# Nanobody substitutions against Mytilus CLEC4E

Target, CLEC4E from Mytilus: MYFGIFVVLGLIESIRAPCPTTGWTHVGDSCYFFNWEKMAWSEAMEWCRSEGGYLAELNTKEENNKIQHLASIRHQEYYWLGARDEKTEGQWVWENSGTPVTFTDWWPGEPNIDDATIQDCLTLFSSLRFKWLDNDCQKLRRSICEIKLSH

Starting nanobody, numbered sequentially: QVQLVESGGGVVQAGGSLRLSCAASGSTSNIVRMAWYRQAPGNVRRLVAAIHVGIGELNYEDSVRGRFTISRDNAENTVSLQMNSLKPEDTAIYYCNVVTKDPGDHDYEDSWGQGTQVTVSS

Folding the sequences together gives this model.
């Protein structure tokens, strides 16, 4: 059987649904799901993993801007992302990839270090233009899951 | 901890003007952002205009830029939205929003007004 779907619009790559069909949005090389259920950070990560993904990792301005836009057309809330502060080293790390956070989009004055005894987690807040904040990881927030696509 | 009361909504013909006002009371010393949002039936609440209290930065939705002006008044406890050249598409419930930063745990909390209806007839 030929891949007849490949011929419809000329030269295109493999024609598979790039994202799971229910609730996931394709952006660039990834699929994103906005989980409306409020959970602590670790439970949100576990939920994303149960769906085959991880809490979203925003590594570029372009990716960050697109996710902020998608969040803006949804609910007015906090959303967990996939980074945590390494308290003993003062570095933020993307949990799934294990890489240091280098691109950032902090709200002015963030991150706060006054909570030095508690591991802080990365979140976005709608009422601060979805800029980045550190939050106590035990707070109950919505979350954004990511699945990286292979091509 | 912050209570918000909106006023100034109503019915106006296309091309007209309205001024919305929002008075904040309660724990107002920790306000970091004041904003107006709007919600048309069947849609999510979306940002219209905002002002960053500390640095004074203003943000506007593209469709209202040049027509709407957000401002704070003398006591900095009131935020207003001057809406000029109104269009039927501006019809919505308008909500005042204020964000405070808790000095203890540094968490951000938003407060919302009850909403005020703006109806623009053609």
């Amino acid at each position: 059987m030929y891949f007849g779907i490949f011929v419809v619009l000329g030269l295109i790559e493999s024609i598979r649904a790039p994202c799971p069909t229910t609730g996931w949005t394709h952006v660039g090389d990834s699929c994103y799901f906005f989980n409306w259920e409020k959970m602590a950070w670790s439970e949100a990560m576990e939920w994303c993993r149960s769906e085959g993904g991880y809490l979203a990792e925003l590594n570029t301005k372009e990716e960050n801007n697109k996710i902020q836009h998608l969040a803006s057309i949804r609910h007015q809330e906090y959303y967990w992302l996939g980074a945590r502060d390494e308290k003993t080293e003062g570095q933020w790390v993307w949990e799934n990839s294990g890489t240091p956070v280098t691109f950032t989009d902090w709200w002015p004055g963030e991150p706060n270090i006054d909570d030095a005894t508690i591991q802080d987690c990365l979140t976005l807040f709608s009422s601060l233009r979805f800029k980045w904040l550190d939050n106590d990881c035990q707070k109950l927030r919505r979350s954004i899951c990511e699945i990286k696509l292979s091509h | 901890q912050v209570q918000l009361v909106e006023s100034g909504g109503g019915v106006v013909q296309a091309g007209g003007s309205l001024r919305l006002s929002c008075a904040a009371s309660g724990s107002t010393s920790n306000i970091v952002r004041m904003a107006w949002y709007r919600q048309a039936p069947g849609n999510v609440r979306r940002l219209v205009a905002a002002i960053h209290v500390g640095i004074g930065e203003l943000n506007y939705e593209d469709s209202v830029r040049g027509r709407f002006t957000i401002s704070r008044d003398n006591a900095e406890n009131t935020v207003s939205l001057q809406m000029n050249s109104l269009k039927p598409e501006d019809t919505a419930i308008y909500y005042c929003n204020v964000v405070t930063k808790d000095p203890g745990d540094h968490d951000y909390e938003d407060s919302w007004g009850q909403g005020t209806q703006v109806t623009v007839s053609s």

All structures and binding outcomes described here were predicted computationally rather than measured.

## Y108->M

In the nanobody's CDR3, Y108 lay against target W107, E110, F125, L128 and L133, hydrogen bonding to E110 and, through its backbone, to Y78. Methionine weakened the modelled interaction. The mutant could not be placed reliably, so the cause is uncertain, but a flexible side chain may replace a broad aromatic ring poorly.

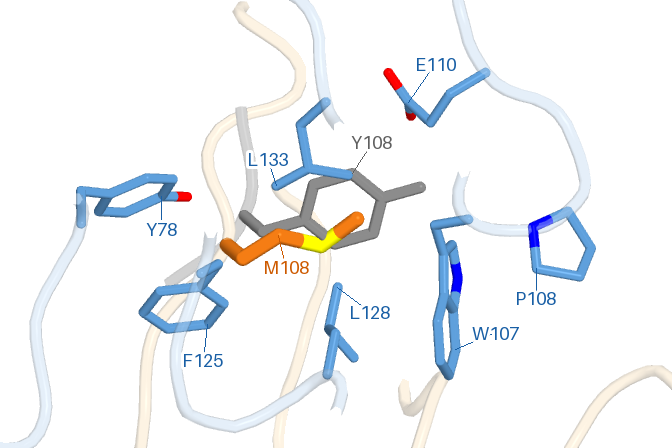
Y108->M, with the old side chain gray, the new one orange, and target residues including W107, E110 and F125 blue. Only one of the repeated predictions is pictured each time, with dashes for its possible hydrogen bonds; the description keeps to bonds found in a majority of the models.

## D110->Y

D110 in CDR3 touched target F125 and hydrogen bonded to S127. Computed binding fell sharply with tyrosine. No dependable pose emerged; the ring may have been too bulky for this site.

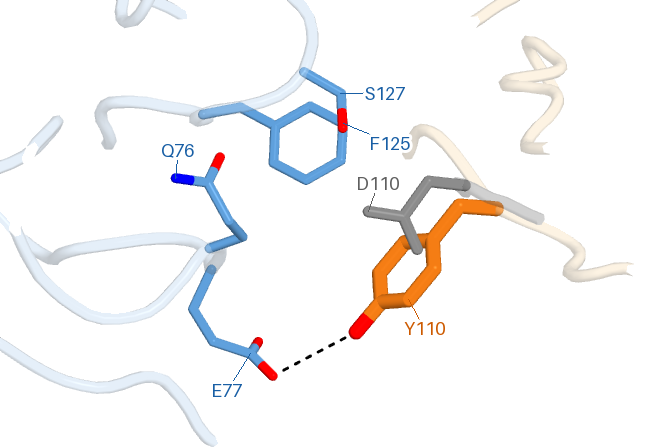
D110->Y with target Q76, E77, F125 and S127.

## H52->T

H52 in CDR2 rested against target W107. Threonine greatly increased predicted affinity, and this mutant became the parent for subsequent comparisons. T52 kept the W107 contact, while binder R33 gained one with target R129. A smaller side chain probably let these loops settle together more comfortably.

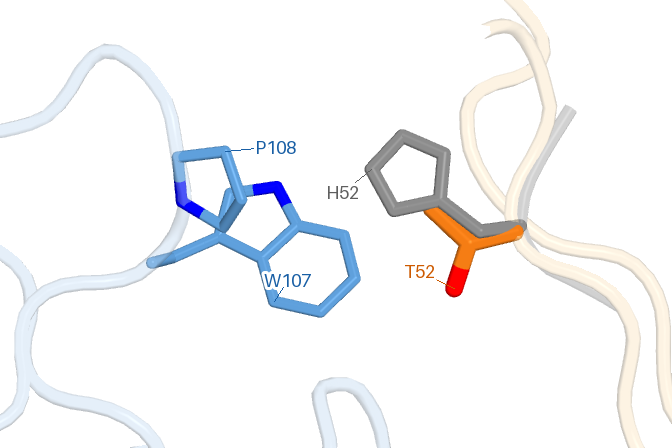
H52->T with target W107 and P108.

## I55->E

I55 in CDR2 had no persistent contact with the target. Glutamate was predicted to be neutral and was not retained. It also found no stable partner, suggesting that this position lay outside the working interface.

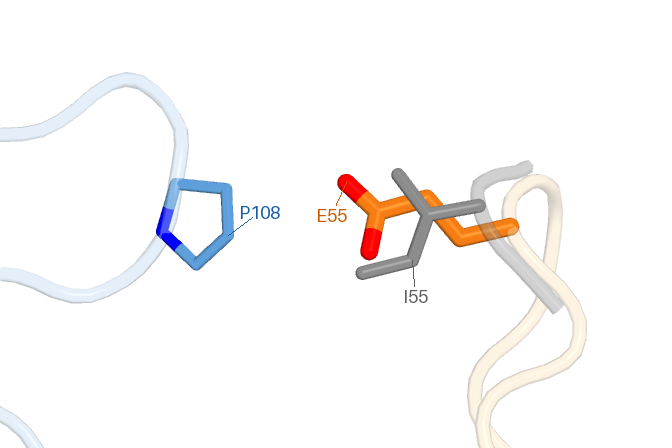
I55->E with target P108.

## N59->Y

N59 in CDR2 sat against target R129. With tyrosine, the modelled interaction became much weaker. Y59 still touched R129, but binder R33 no longer did. The ring may have disturbed the packing around R129, outweighing any benefit of separating two positive charges.

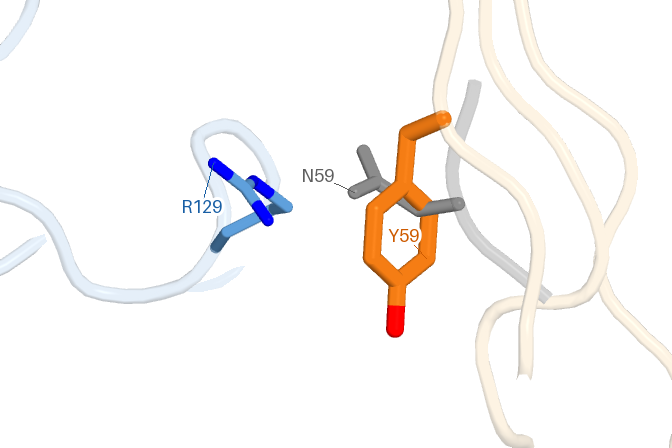
N59->Y with target R129.

## E57->Y

In the parent, CDR2 residue E57 formed a salt bridge with target R129. The substitution was predicted to be deleterious. Tyrosine lay against R129, and binder D107 gained a hydrogen bond to target Y78, but these apparently did not compensate for the lost charge pairing.

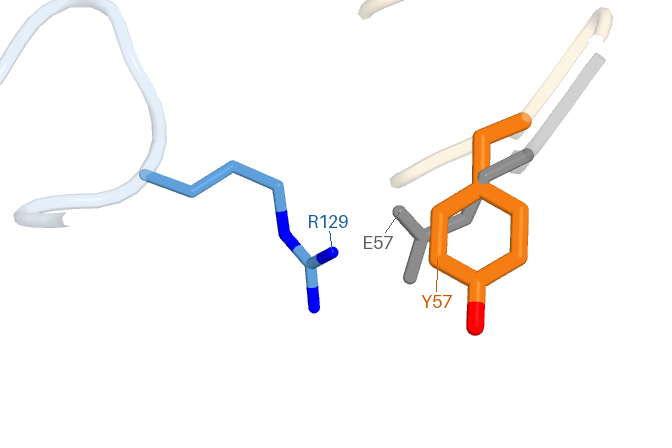
E57->Y with target R129.

## Y108->V

The parent's Y108 contacted target W107, F125, L128 and L133 and hydrogen bonded to Y78 and E110. Predicted affinity decreased steeply with valine, and the binding geometry was uncertain. Like methionine, valine lacks the ring and hydroxyl, suggesting that hydrophobicity alone was insufficient here.

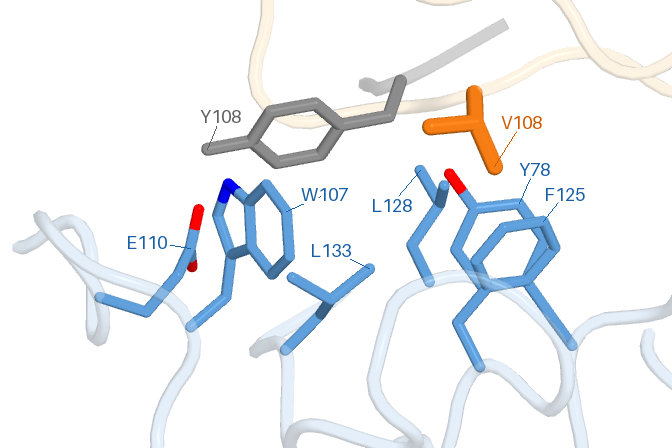
Y108->V with target Y78, W107, E110, F125, L128 and L133.

## T52->D

Binder T52 leaned on target W107. Aspartate left computed binding about level, so threonine stayed. D52 preserved that contact and added a salt bridge to target R129, whose benefit may have been offset by the cost of partly burying a charge. Both compact residues appeared to suit this site better than histidine.

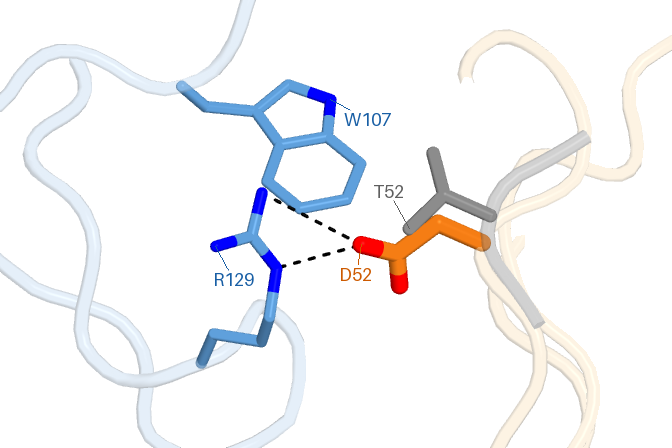
T52->D with target W107 and R129.

## D105->T

D105 in CDR3 made a salt bridge with target K139. Predicted affinity was essentially unchanged with threonine, and the parent was kept. T105 had no lasting target contact, and binder D107 lost its hydrogen bond to target N135 and its salt bridge to R141. These polar links may have contributed little, perhaps because water competes for them.

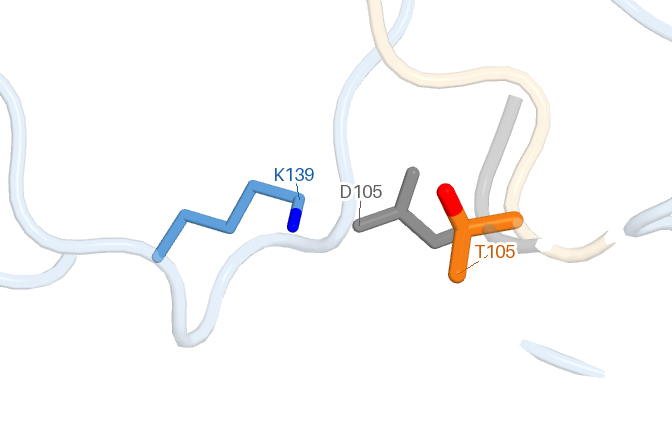
D105->T with target K139.

## D110->E

The parent's D110 hydrogen bonded to target S127. Lengthening it to glutamate made the modelled interaction far weaker. E110 kept that bond and pressed against target F125 and S127. Elsewhere in the binder, Y108 lost contact with target W107, R33 gained it, and D107 bonded to target Y78. Since the charge was unchanged, the extra length probably shifted the fit.

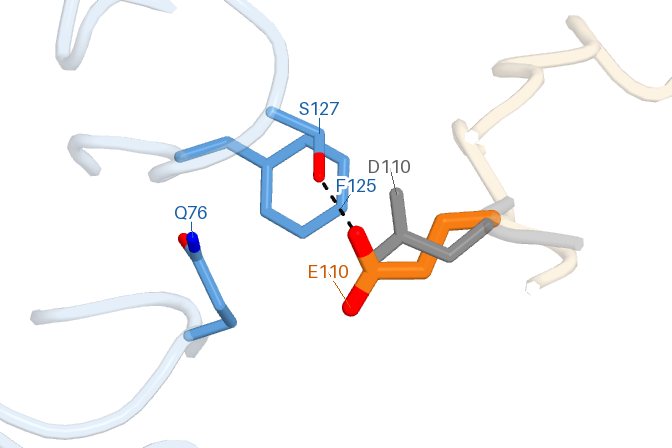
D110->E with target Q76, F125 and S127.

## R33->K

R33 in CDR1 touched target L128 and R129, bringing two positive charges close together. Lysine was predicted to be neutral and was not carried forward. K33 instead contacted target W107 and hydrogen bonded to the S127 backbone, while binder H106 bonded to target D114. Rearranging contacts while keeping the positive charge apparently offered no net gain.

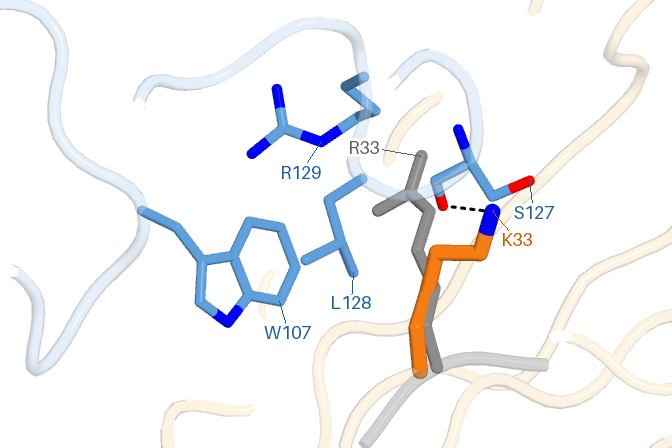
R33->K with target W107, S127, L128 and R129.

## D110->H

Histidine replaced binder D110, the hydrogen-bond partner of target S127. Computed binding dropped heavily, and no reliable arrangement of the complex was found. As with tyrosine and glutamate, the likely explanation was a site suited to a short side chain.

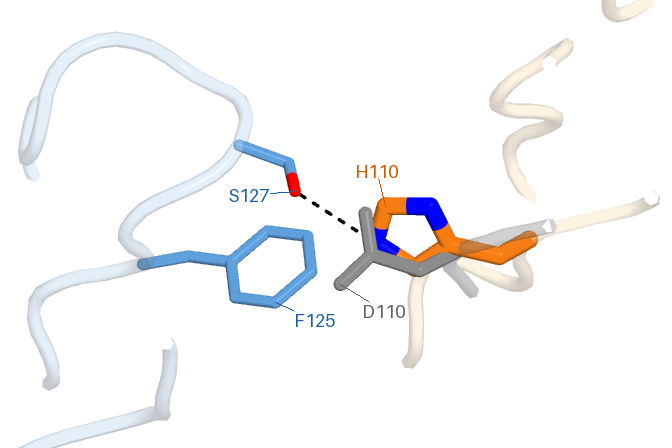
D110->H with target F125 and S127.

## V99->Y

V99 in CDR3 nestled against target S127 and L128. Tyrosine was predicted to be strongly deleterious. The mutant's placement was too uncertain to assign contacts, although crowding of this target loop was a plausible cause.

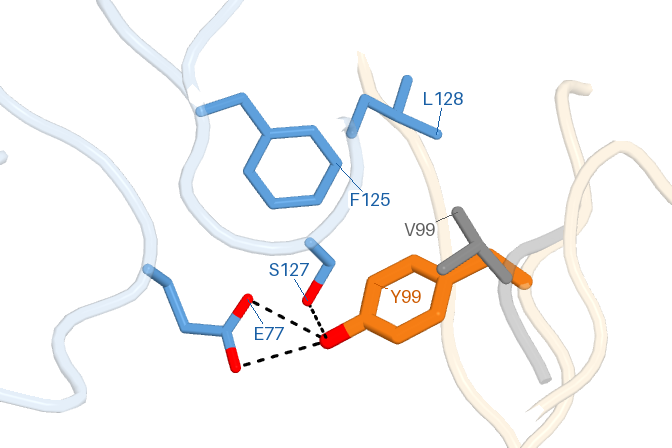
V99->Y with target E77, F125, S127 and L128.

## R33->Q

Binder R33 still lay against target L128 and the like-charged R129. With glutamine, computed binding went up, and the mutant became the parent. Q33 touched target W107 and L128 and hydrogen bonded to R129 and the S127 backbone. Binder V32 also gained contact with W107, while framework L47 met R129 and T52 hydrogen bonded to it. Given the neutral lysine result, the gain probably came from replacing a positive charge with a group able to accept a hydrogen bond from R129.

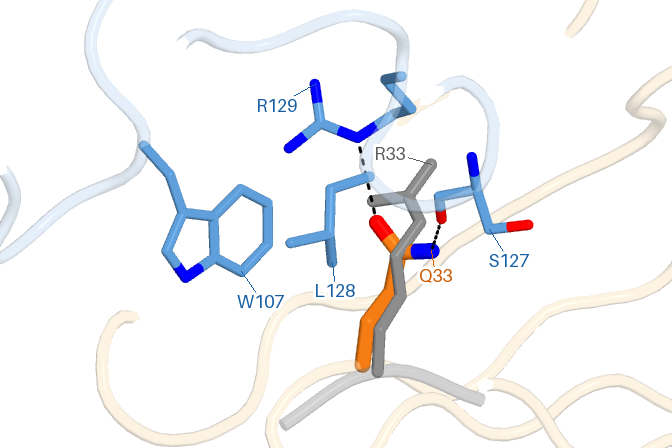
R33->Q with target W107, S127, L128 and R129.

## V32->Y

In the new parent, CDR1 residue V32 touched target W107. Tyrosine caused a large decrease in predicted affinity. Y32 contacted target W107 and L128 and hydrogen bonded to W107, while binder R45 and D110 gained contacts with target Q76 and F125, respectively. However, binder Q33 lost its packing against W107 and L128, and T52 lost W107. The ring seemingly displaced neighbours whose contacts mattered more.

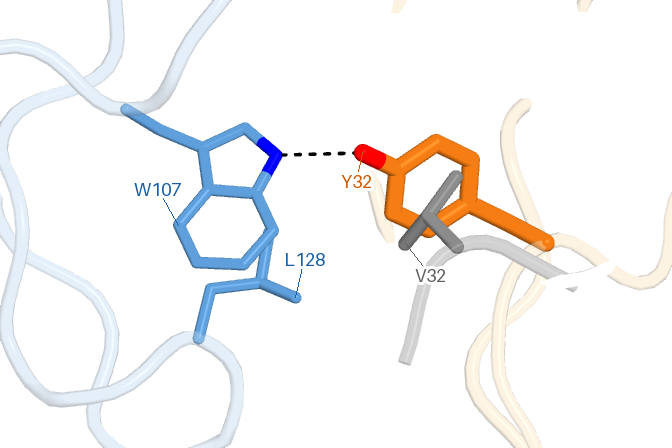
V32->Y with target W107 and L128.

## R33->Q + H52->T

The best design carried R33->Q + H52->T. Its interface was modelled with confidence, and its predicted interaction was far stronger than that of the starting nanobody.

Final sequence: QVQLVESGGGVVQAGGSLRLSCAASGSTSNIVQMAWYRQAPGNVRRLVAAITVGIGELNYEDSVRGRFTISRDNAENTVSLQMNSLKPEDTAIYYCNVVTKDPGDHDYEDSWGQGTQVTVSS

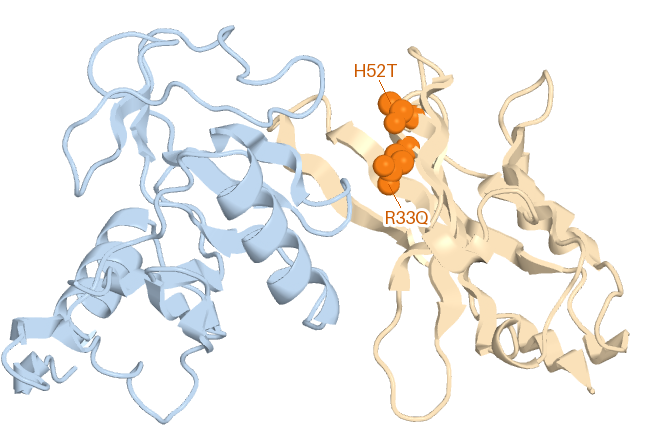
The final complex, with the target pale blue, the binder pale orange, and the Q33 and T52 side chains as orange spheres.

The predictions favored a binder fitted closely around target W107 and the F125 to R129 stretch. In CDR3, that meant tyrosine at 108 to cover the hydrophobic patch and bond to target E110, compact valine at 99, and short aspartate at 110 beside target S127. Around target W107 and R129, they favored uncharged glutamine at binder position 33, small threonine or aspartate at 52, acidic glutamate at 57 and asparagine at 59. Binder positions 55 and 105 tolerated the substitutions tried.

The predictions argued against a positive charge at binder position 33, losing the tyrosine at 108, lengthening 110, or introducing tyrosine at 32, 57, 59 or 99, even where it made new contacts.